User: The target is a DinI family protein from Enterobacterales: MRVEVLFDKQAKVSQPVMAALANELQKKISPQFPNARFRVASSSSTLLQVTGTKDETEYQSIQSIIQEIWEDDSWVPVN
The starting antibody Fv, with its heavy and light chains each numbered sequentially, is: VH: QVQLVQSGAEVKKPGASVKVSCKASGYTVTDYPMHWVRQAPGQGLEWMGYIYPDDGDANYHQNFKDRVTMTRDTSISTAYMELSRLRSDDTAVYYCARGATTKIDAGTMAPWGQGTTVTVSS VL: DIVMSQSPSSLSASVGDRVTITCKSSQSFSGERIVLVPIAWYQQKPGKSPKLLIYWAPFRLSGVPDRFSGSGSGTDFTLTISSLQPEDFATYYCQQGDGGVTFGQGTKLEIK

Structure prediction before any mutation:
């Protein structure tokens, strides 16, 4: 399984924030999916892509975890 | 508890400028972008741009970039949008809106200010 | 700019109906599997500011009733209200946040 989050360069998400997101994704997802790989980067488009899931149930679990990460700002670095 | 309170209604003549203020409270203003969106009477929403209040870096939509200036004063938690060379088709409600849930969710907006009506008429 | 084409422009419905509003983007947000994309949905009542309902296409903001759901991929995205309530009569906008912000034209949902 691969989890990839891309941010458009115009969104101006800082490198510390992107590194913290990668760490939080790993922290929250790896307990259920120990072989998952994570990438957070800048690109020409903003999207989140999950590949290599076995079925829809596994994908729904990942979506739920990601929403928890998006809605919890406690892991976001302070300037 | 997060609030965005905007300045009052304005009536302007064509060729003038308008500066709308947006005072933020209930959160750390430098942690989130501030967007500006307008809505002409009976029309949809039109994004104008955003500013990061921490360094003042602003990104404007192409349609406005020669007439709009977005600024802030972090000491009073206030963002500003100034639109110059006003035309009658600039008549609209102007909203400020904070970036939604975190710094990583740039592009979605919550909460929104109450809106500022700007009327441009001769 | 990425163009967001929203349909229908208006819709009449009764309390309890299931309502679907569609938004189509000029850019595909596609991959080989399911993709979360920067697509949001807003509700606006007359004389009020817009209110965020849905973000990243399927995610419902905390405090938004579970009768609201967002879905879609590629170019086609939908907002569904499973059982319409009196307070749901409003105008709805889709929005994309990739490279800049673009709104759909809006869908006015009226009581039948």
């Amino acid at each position: 399984m691969r989890v990839e989050v891309l941010f458009d360069k115009q969104a101006k998400v800082s490198q510390p924030v992107m590194a913290a997101l990668a760490n939080e994704l790993q922290k929250k997802i790896s307990p259920q999916f120990p072989n998952a790989r994570f990438r957070v980067a800048s690109s020409s488009s903003t999207l989140l892509q999950v590949t290599g899931t076995k079925d829809e149930t596994e994908y729904q679990s990942i979506q739920s975890i990601i929403q928890e990460i998006w809605e919890d700002d406690s892991w976001v670095p302070v300037n | 508890q997060v609030q965005l309170v905007q300045s009052g209604a304005e009536v302007k003549k064509p060729g003038a400028s308008v500066k709308v203020s947006c005072k933020a409270s209930g959160y750390t203003v430098t942690d989130y972008p501030m967007h500006w969106v307008r809505q002409a009477p009976g029309q949809g929403l039109e994004w104008m741009g955003y500013i990061y209040p921490d360094d003042g870096d602003a990104n404007y939509h192409q349609n406005f970039k020669d007439r709009v200036t977005m600024t802030r004063d972090t000491s009073i938690s206030t963002a500003y949008m100034e639109l110059s060379r006003l035309r009658s088709d600039d008549t609209a409600v102007y909203y400020c809106a904070r970036g939604a849930t975190t710094k990583i969710d740039a592009g979605t907006m919550a909460p929104w200010g109450q809106g500022t009506t700007v009327t441009v008429s001769s | 700019d990425i163009v967001m084409s929203q349909s229908p422009s208006s819709l009449s419905a009764s309390v309890g109906d299931r309502v679907t509003i569609t938004c189509k983007s000029s850019q595909s947000f596609s991959g080989e599997r399911i993709v979360l994309v920067p697509i949001a949905w807003y509700q606006q009542k007359p004389g009020k500011s817009p209110k965020l309902l849905i973000y990243w296409a399927p995610f419902r903001l905390s405090g938004v009733p579970d009768r609201f759901s967002g879905s879609g991929s590629g170019t086609d995205f939908t907002l569904t209200i499973s059982s319409l309530q009196p307070e749901d009569f409003a105008t709805y906008y889709c929005q994309q946040g990739d490279g800049g912000v673009t709104f759909g034209q809006g869908t006015k949902l009226e009581i039948k």

Expert: Every structure and binding effect described here is computed, not measured.

User: Can you tell me whether heavy T102E+A106I with light I34F+P58V improves or worsens binding?

Expert: Heavy Thr102 lies against target Asp73 and Val76, and light Ile34 against target Tyr59. Heavy Ala106 and light Pro58 only graze target Ala11 and Gln63, respectively. The set greatly improves predicted binding and becomes the parent sequence. Heavy Ile106 reaches target Phe7 and Thr46, while light Phe34 adds contact with target Val50 and Glu56 and a backbone hydrogen bond to Val50. Added nonpolar contact may outweigh placing heavy Glu102 beside the similarly charged Asp73.

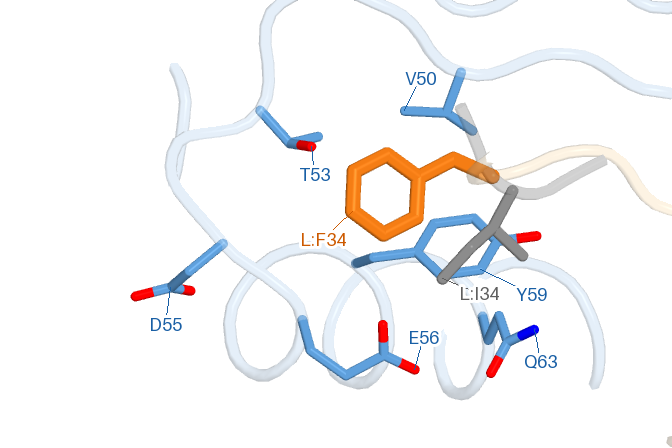
Light I34F near target Val50, Glu56 and Tyr59, with the old side chain gray, the new one orange and the target residues blue. These views use one predicted model apiece and draw its polar contacts as dashes; the text goes by what most predictions agree on, which may be fewer bonds.

User: How would binding shift with heavy Y52G and light F34H+S62R?

Expert: Heavy Tyr52 touches target Lys12, light Phe34 has the contacts just described, and light Ser62 hydrogen-bonds to target Glu71. Binding is predicted to strengthen greatly, so all three carry forward. Heavy Gly52 has no stable contact, light His34 hydrogen-bonds to target Glu56, and light Arg62 forms a salt bridge with Glu71. Both suit acidic partners, but this round isolates no cause.

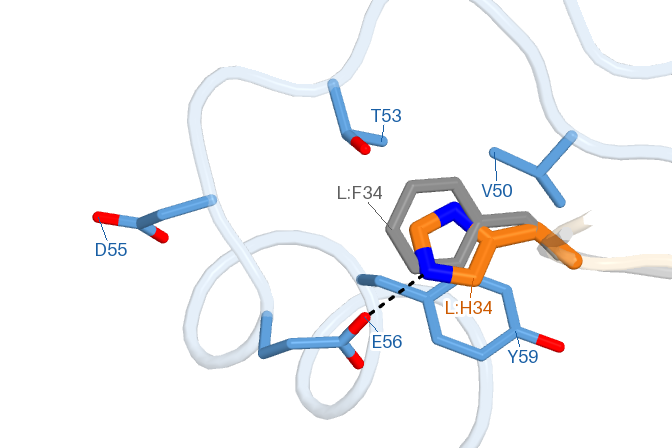
Light F34H beside target Val50, Glu56 and Tyr59.

User: Is heavy I106V with light F59H+G99R predicted to strengthen or weaken binding?

Expert: Heavy Ile106 contacts target Phe7 and Thr46, light Phe59 covers target Gln63, Ile66 and Gln67, and light Gly99 brushes target Asp8 and Gln10. It is predicted to weaken binding sharply, so the parent sequence stays. No reliable complex emerges to explain why.

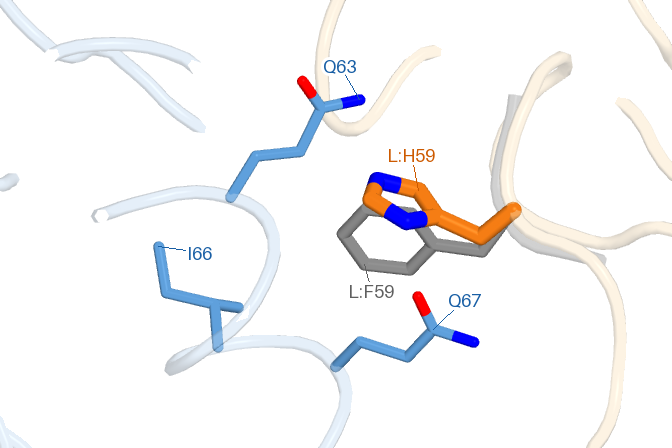
Light F59H with target Gln63, Ile66 and Gln67.

User: If we swap in heavy I104D and light Y55N+F59H+R60L, does the binder hold on differently?

Expert: Heavy Ile104 nestles among target Phe7, Val17, Trp70 and Trp75. Light Tyr55 contacts target Trp70 and Glu71, light Phe59 covers the same helix, and light Arg60's backbone bonds to target Gln67. Yes, it is predicted to lose much of its hold. The binder repositions, and heavy Asp104 and light Asn55 disengage, though light His59 gains hydrogen bonds. Aspartate's charge probably suits that nonpolar patch poorly.

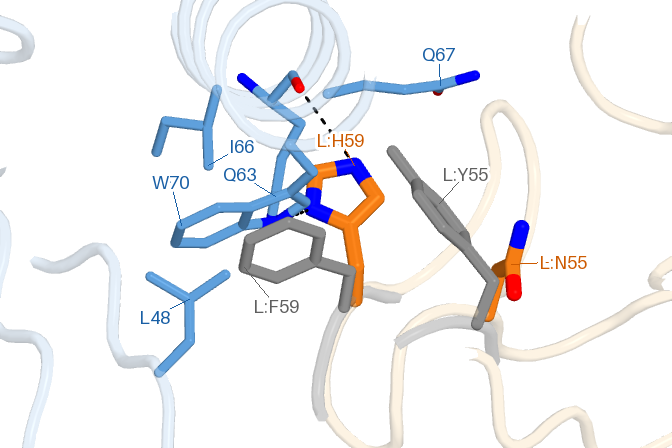
Light F59H+Y55N near target Gln63, Gln67 and Trp70, with the old binder overlaid on the new pose.

User: Is heavy E102K an upgrade over the parent sequence?

Expert: Heavy Glu102 rests against target Val76 and the negatively charged Asp73. Yes, it is a predicted upgrade and becomes the parent sequence. Lysine keeps both contacts, bonds to Asp73 through its backbone and reaches target Val78. Relief of charge repulsion and the longer reach probably help.

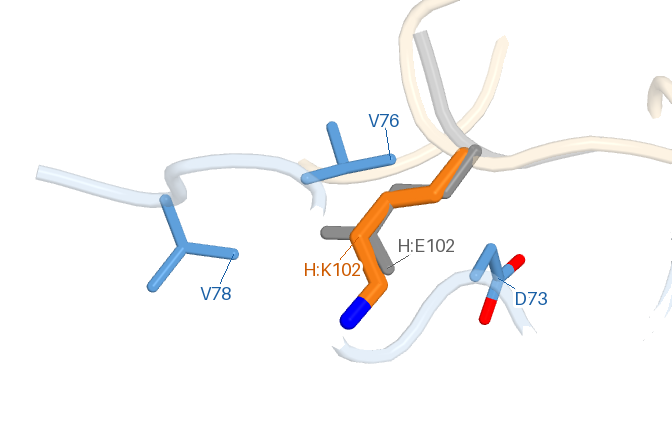
Heavy E102K beside target Asp73, Val76 and Val78.

User: Does heavy K102R with light R33S+R60Y+R62Y improve or worsen binding?

Expert: Heavy Lys102 has those same contacts, light Arg33 and Arg62 form salt bridges with target Glu56 and Glu71, and light Arg60 bonds to target Gln67. Predicted binding worsens greatly. Heavy Arg102 gains a salt bridge to target Asp73 and light Tyr60 keeps the backbone bond, but both light-chain salt bridges vanish, which may be the larger effect.

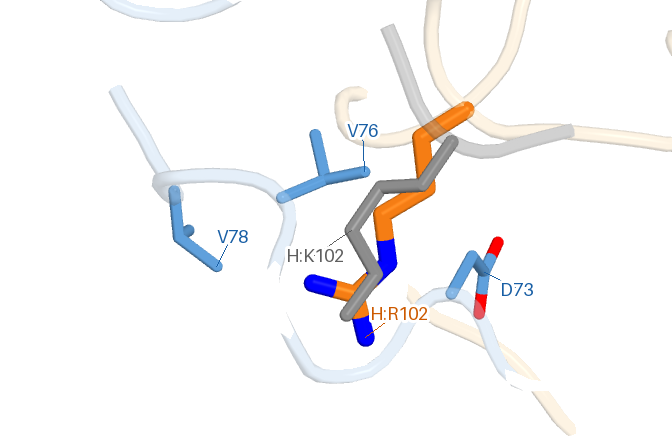
Heavy K102R with target Asp73, Val76 and Val78.

User: How would binding shift with heavy K102E and light V35P+D98Y?

Expert: Heavy Lys102 adjoins target Asp73, light Val35 touches target Leu47 and Gln49, and light Asp98 touches target Ser45 and Thr46. Binding is expected to weaken greatly, with no dependable structure. Glutamate undoes a favorable mutation, and proline might distort the loop's pairing with the target strand.

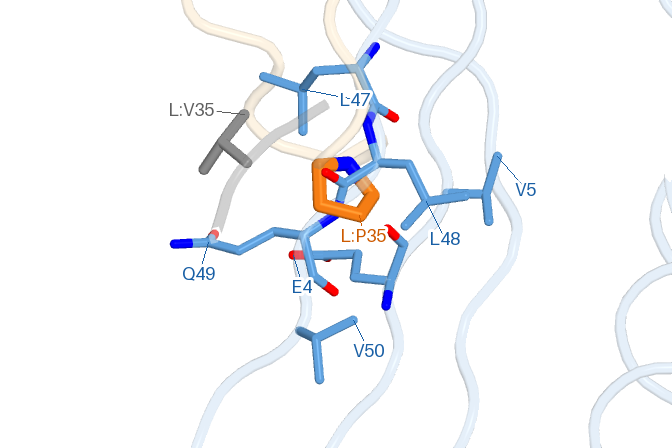
Light V35P overlaid on the parent's pose, near target Leu47, Leu48 and Gln49.

User: Is light W56Y predicted to strengthen or weaken binding?

Expert: Light Trp56 spans target Thr46, Leu47, Leu48 and Trp70. The mutation is predicted to weaken binding. Tyrosine keeps only the Trp70 contact, suggesting that its single ring is too small to bridge the target's strand and helix.

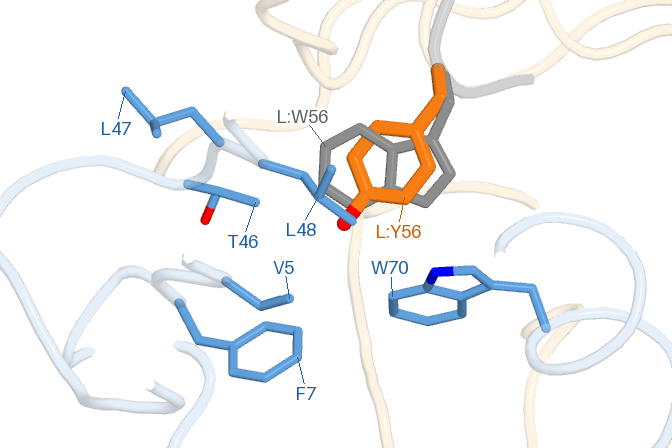
Light W56Y among target Thr46, Leu47, Leu48 and Trp70.

User: With heavy K102V and light R33Q+W56V, does the binder hold on differently?

Expert: Heavy Lys102 reaches target Asp73, Val76 and Val78, light Arg33 pairs with target Glu56, and light Trp56 bridges strand and helix. Yes, its predicted hold is far weaker. Heavy Val102 misses Val78, light Gln33 loses the salt bridge, and light Val56 merely skims target Trp70. The previous round suggests that losing tryptophan contributes.

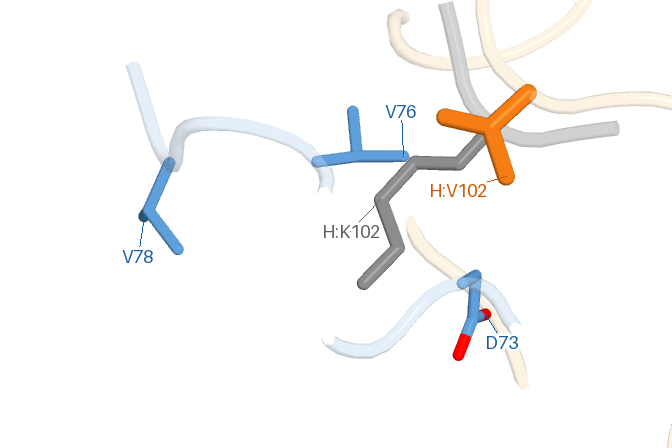
Heavy K102V near target Asp73, Val76 and Val78.

User: Is heavy I104P with light S30V+Y55T an upgrade?

Expert: Heavy Ile104 contacts target Phe7, Val17 and Trp75, light Ser30 grazes target Leu47, and light Tyr55 engages target Trp70 and Glu71. No, it is a large predicted downgrade. The binder sits differently, with light Val30 touching target Ala11 while heavy Pro104 and light Thr55 lack stable contacts. Two anchors have probably been removed together.

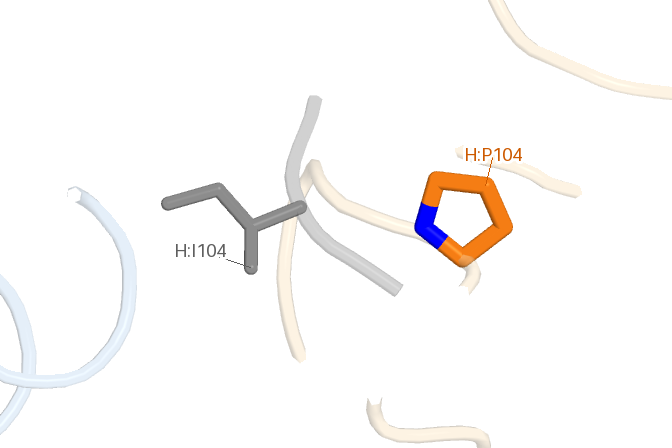
Heavy I104P, with the old binder overlaid on the new pose and no target residue near enough to draw.

User: Can you tell me whether light H34F improves or worsens binding?

Expert: Light His34 hydrogen-bonds to target Val50 and Glu56 and touches Tyr59. The mutation is predicted to be neutral, so histidine stays. Phenylalanine keeps the backbone bond to Val50, and broader contact, including target Thr53 and Lys54, may offset the lost Glu56 bond.

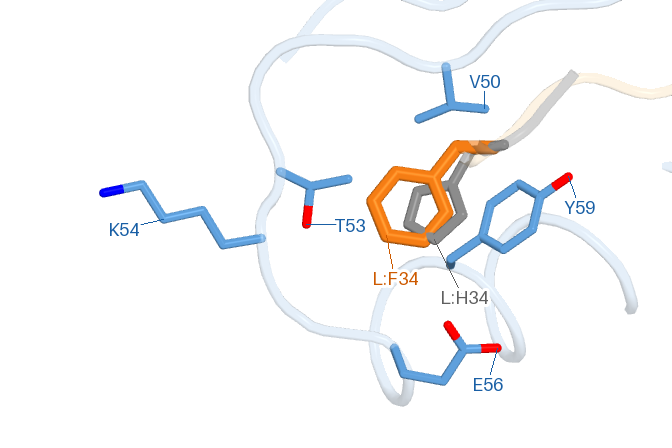
Light H34F among target Val50, Thr53, Lys54, Glu56 and Tyr59.

User: How would binding shift if the binder took on light R62S?

Expert: Light Arg62 makes a salt bridge and a backbone hydrogen bond with target Glu71. Predicted binding hardly shifts, and arginine stays. Serine bonds to Glu71 through both backbone and side chain, which apparently suffices.

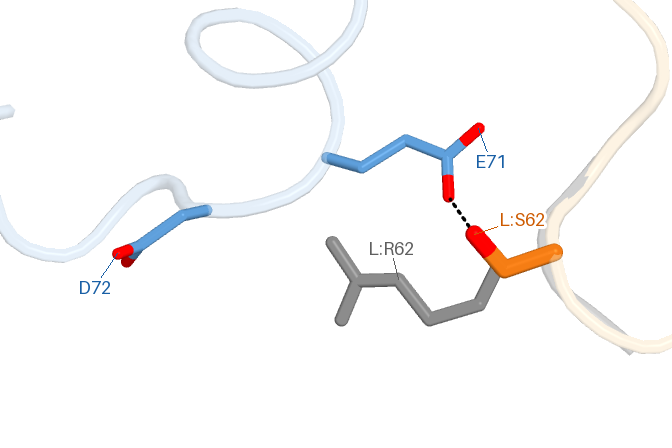
Light R62S beside target Glu71 and Asp72.

User: Is light D98N predicted to strengthen or weaken binding?

Expert: Light Asp98 contacts target Ser45 and Thr46, close to the negative Asp8. Predicted binding stays about the same, and aspartate remains. Asparagine removes the like charge and keeps the hydrogen bond to Thr46's backbone, but any benefit may be offset by reduced packing.

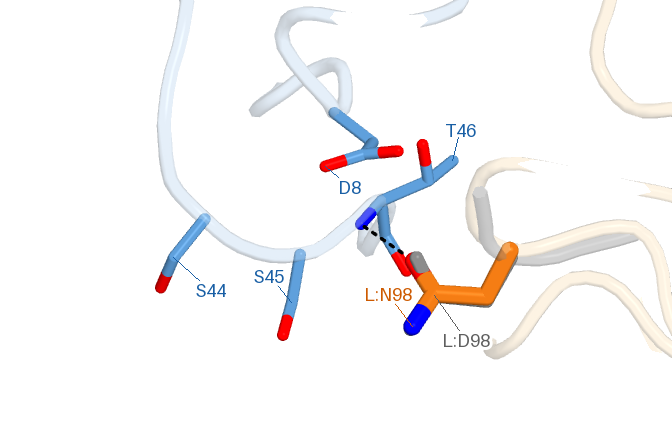
Light D98N near target Asp8, Ser45 and Thr46.

User: If we swap in heavy P53A and light L36W+R62S+D98Y, does the hold change?

Expert: Heavy Pro53 has no stable contact, and light Leu36 pairs backbones with target Leu48. Light Arg62 engages target Glu71, and light Asp98 target Ser45 and Thr46. Yes, the predicted hold weakens greatly. Light Trp36 keeps its pairing and touches more of the target, while light Tyr98 loses the Thr46 bond. Light R62S is neutral alone, so either bulky replacement is a suspect, but the contacts do not settle it.

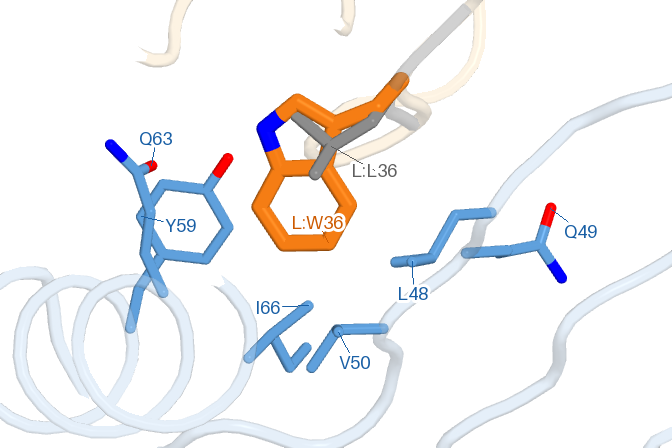
Light L36W among target Leu48, Val50, Tyr59, Gln63 and Ile66.

User: Is heavy D31S+D57Y with light F59V an upgrade?

Expert: Heavy Asp31 touches target Val78, heavy Asp57 forms a salt bridge with target Lys12, and light Phe59 covers target Gln63, Ile66 and Gln67. No, it is a predicted sideways move and is not kept. Heavy Ser31 disengages, heavy Tyr57 leans on Lys12, and light Val59 loses only Ile66. These positions seem tolerant, although opposing effects could cancel.

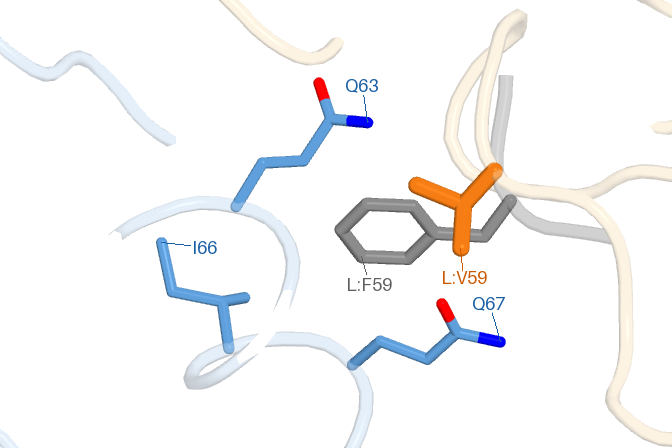
Light F59V beside target Gln63, Ile66 and Gln67.

User: Does heavy T101S+K102D with light R62S+D98Y improve or worsen binding?

Expert: Heavy Thr101 touches target Trp70, and heavy Lys102 bonds to target Asp73. Light Arg62 and Asp98 bond to target Glu71 and Thr46. Predicted binding worsens greatly, with no trustworthy structure. An acid beside Asp73 and the recurring light Tyr98 are plausible causes.

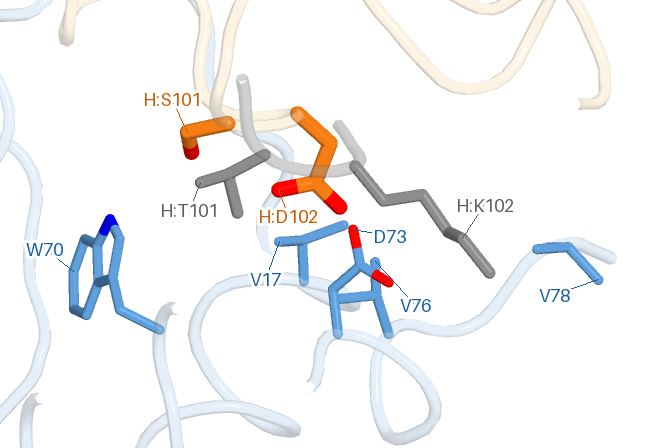
Heavy K102D+T101S overlaid on the parent's pose, near target Trp70, Asp73 and Val76.

User: How would binding shift with heavy D57R and light V35W+L61D?

Expert: Heavy Asp57 pairs with target Lys12, light Val35 touches target Leu47 and Gln49, and light Leu61 brushes target Gln67 and Glu71. Binding is expected to weaken greatly, and the binder cannot be placed reliably. Like charges near Lys12 and Glu71, or crowding by tryptophan, might be responsible.

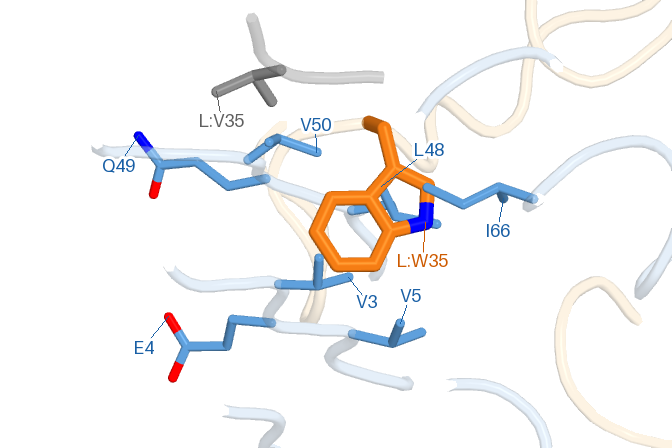
Light V35W overlaid on the parent's pose, near target Leu48, Gln49 and Val50.

User: Which design ranks best, and what does this target want?

Expert: The parent sequence from round five ranks best, with predicted binding far better than the start. It carries heavy Y52G+T102K+A106I and light I34H+P58V+S62R: VH: QVQLVQSGAEVKKPGASVKVSCKASGYTVTDYPMHWVRQAPGQGLEWMGYIGPDDGDANYHQNFKDRVTMTRDTSISTAYMELSRLRSDDTAVYYCARGATKKIDIGTMAPWGQGTTVTVSS VL: DIVMSQSPSSLSASVGDRVTITCKSSQSFSGERHVLVPIAWYQQKPGKSPKLLIYWAVFRLRGVPDRFSGSGSGTDFTLTISSLQPEDFATYYCQQGDGGVTFGQGTKLEIK

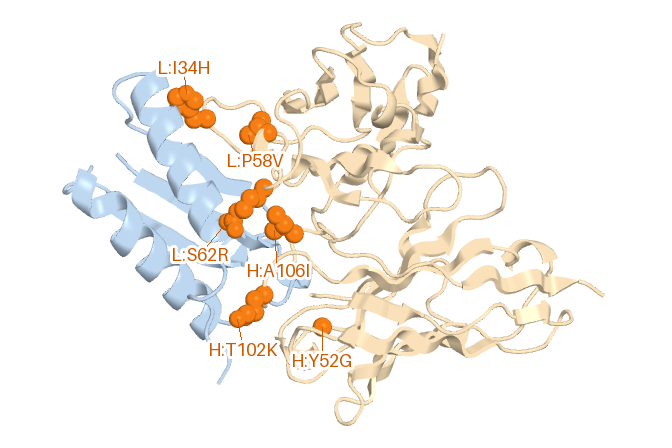
The final complex, with the target pale blue, the binder pale orange and side chains that differ from the start as orange spheres.

The predictions favor a broad aromatic, light Trp56, between the target's Leu48 strand and Trp70, and lysine over glutamate at heavy 102 beside target Asp73. Single mutations support both. Combined mutations suggest keeping nonpolar heavy Ile104 and Ile106 against target Phe7, light Tyr55 against target Trp70 and Glu71, and positive light Arg33 opposite target Glu56.

Light 34 and 36 pair their backbones with the target strand, and either histidine or phenylalanine serves at 34. Light 62 accepts arginine or serine, and light 98 aspartate or asparagine. The predictions disfavor shrinking light Trp56 or placing an acid at heavy 102. Less certainly, since these appear only in combinations, they disfavor aspartate or proline at heavy 104, proline at light 35, tryptophan at light 35 or 36, and tyrosine at light 98.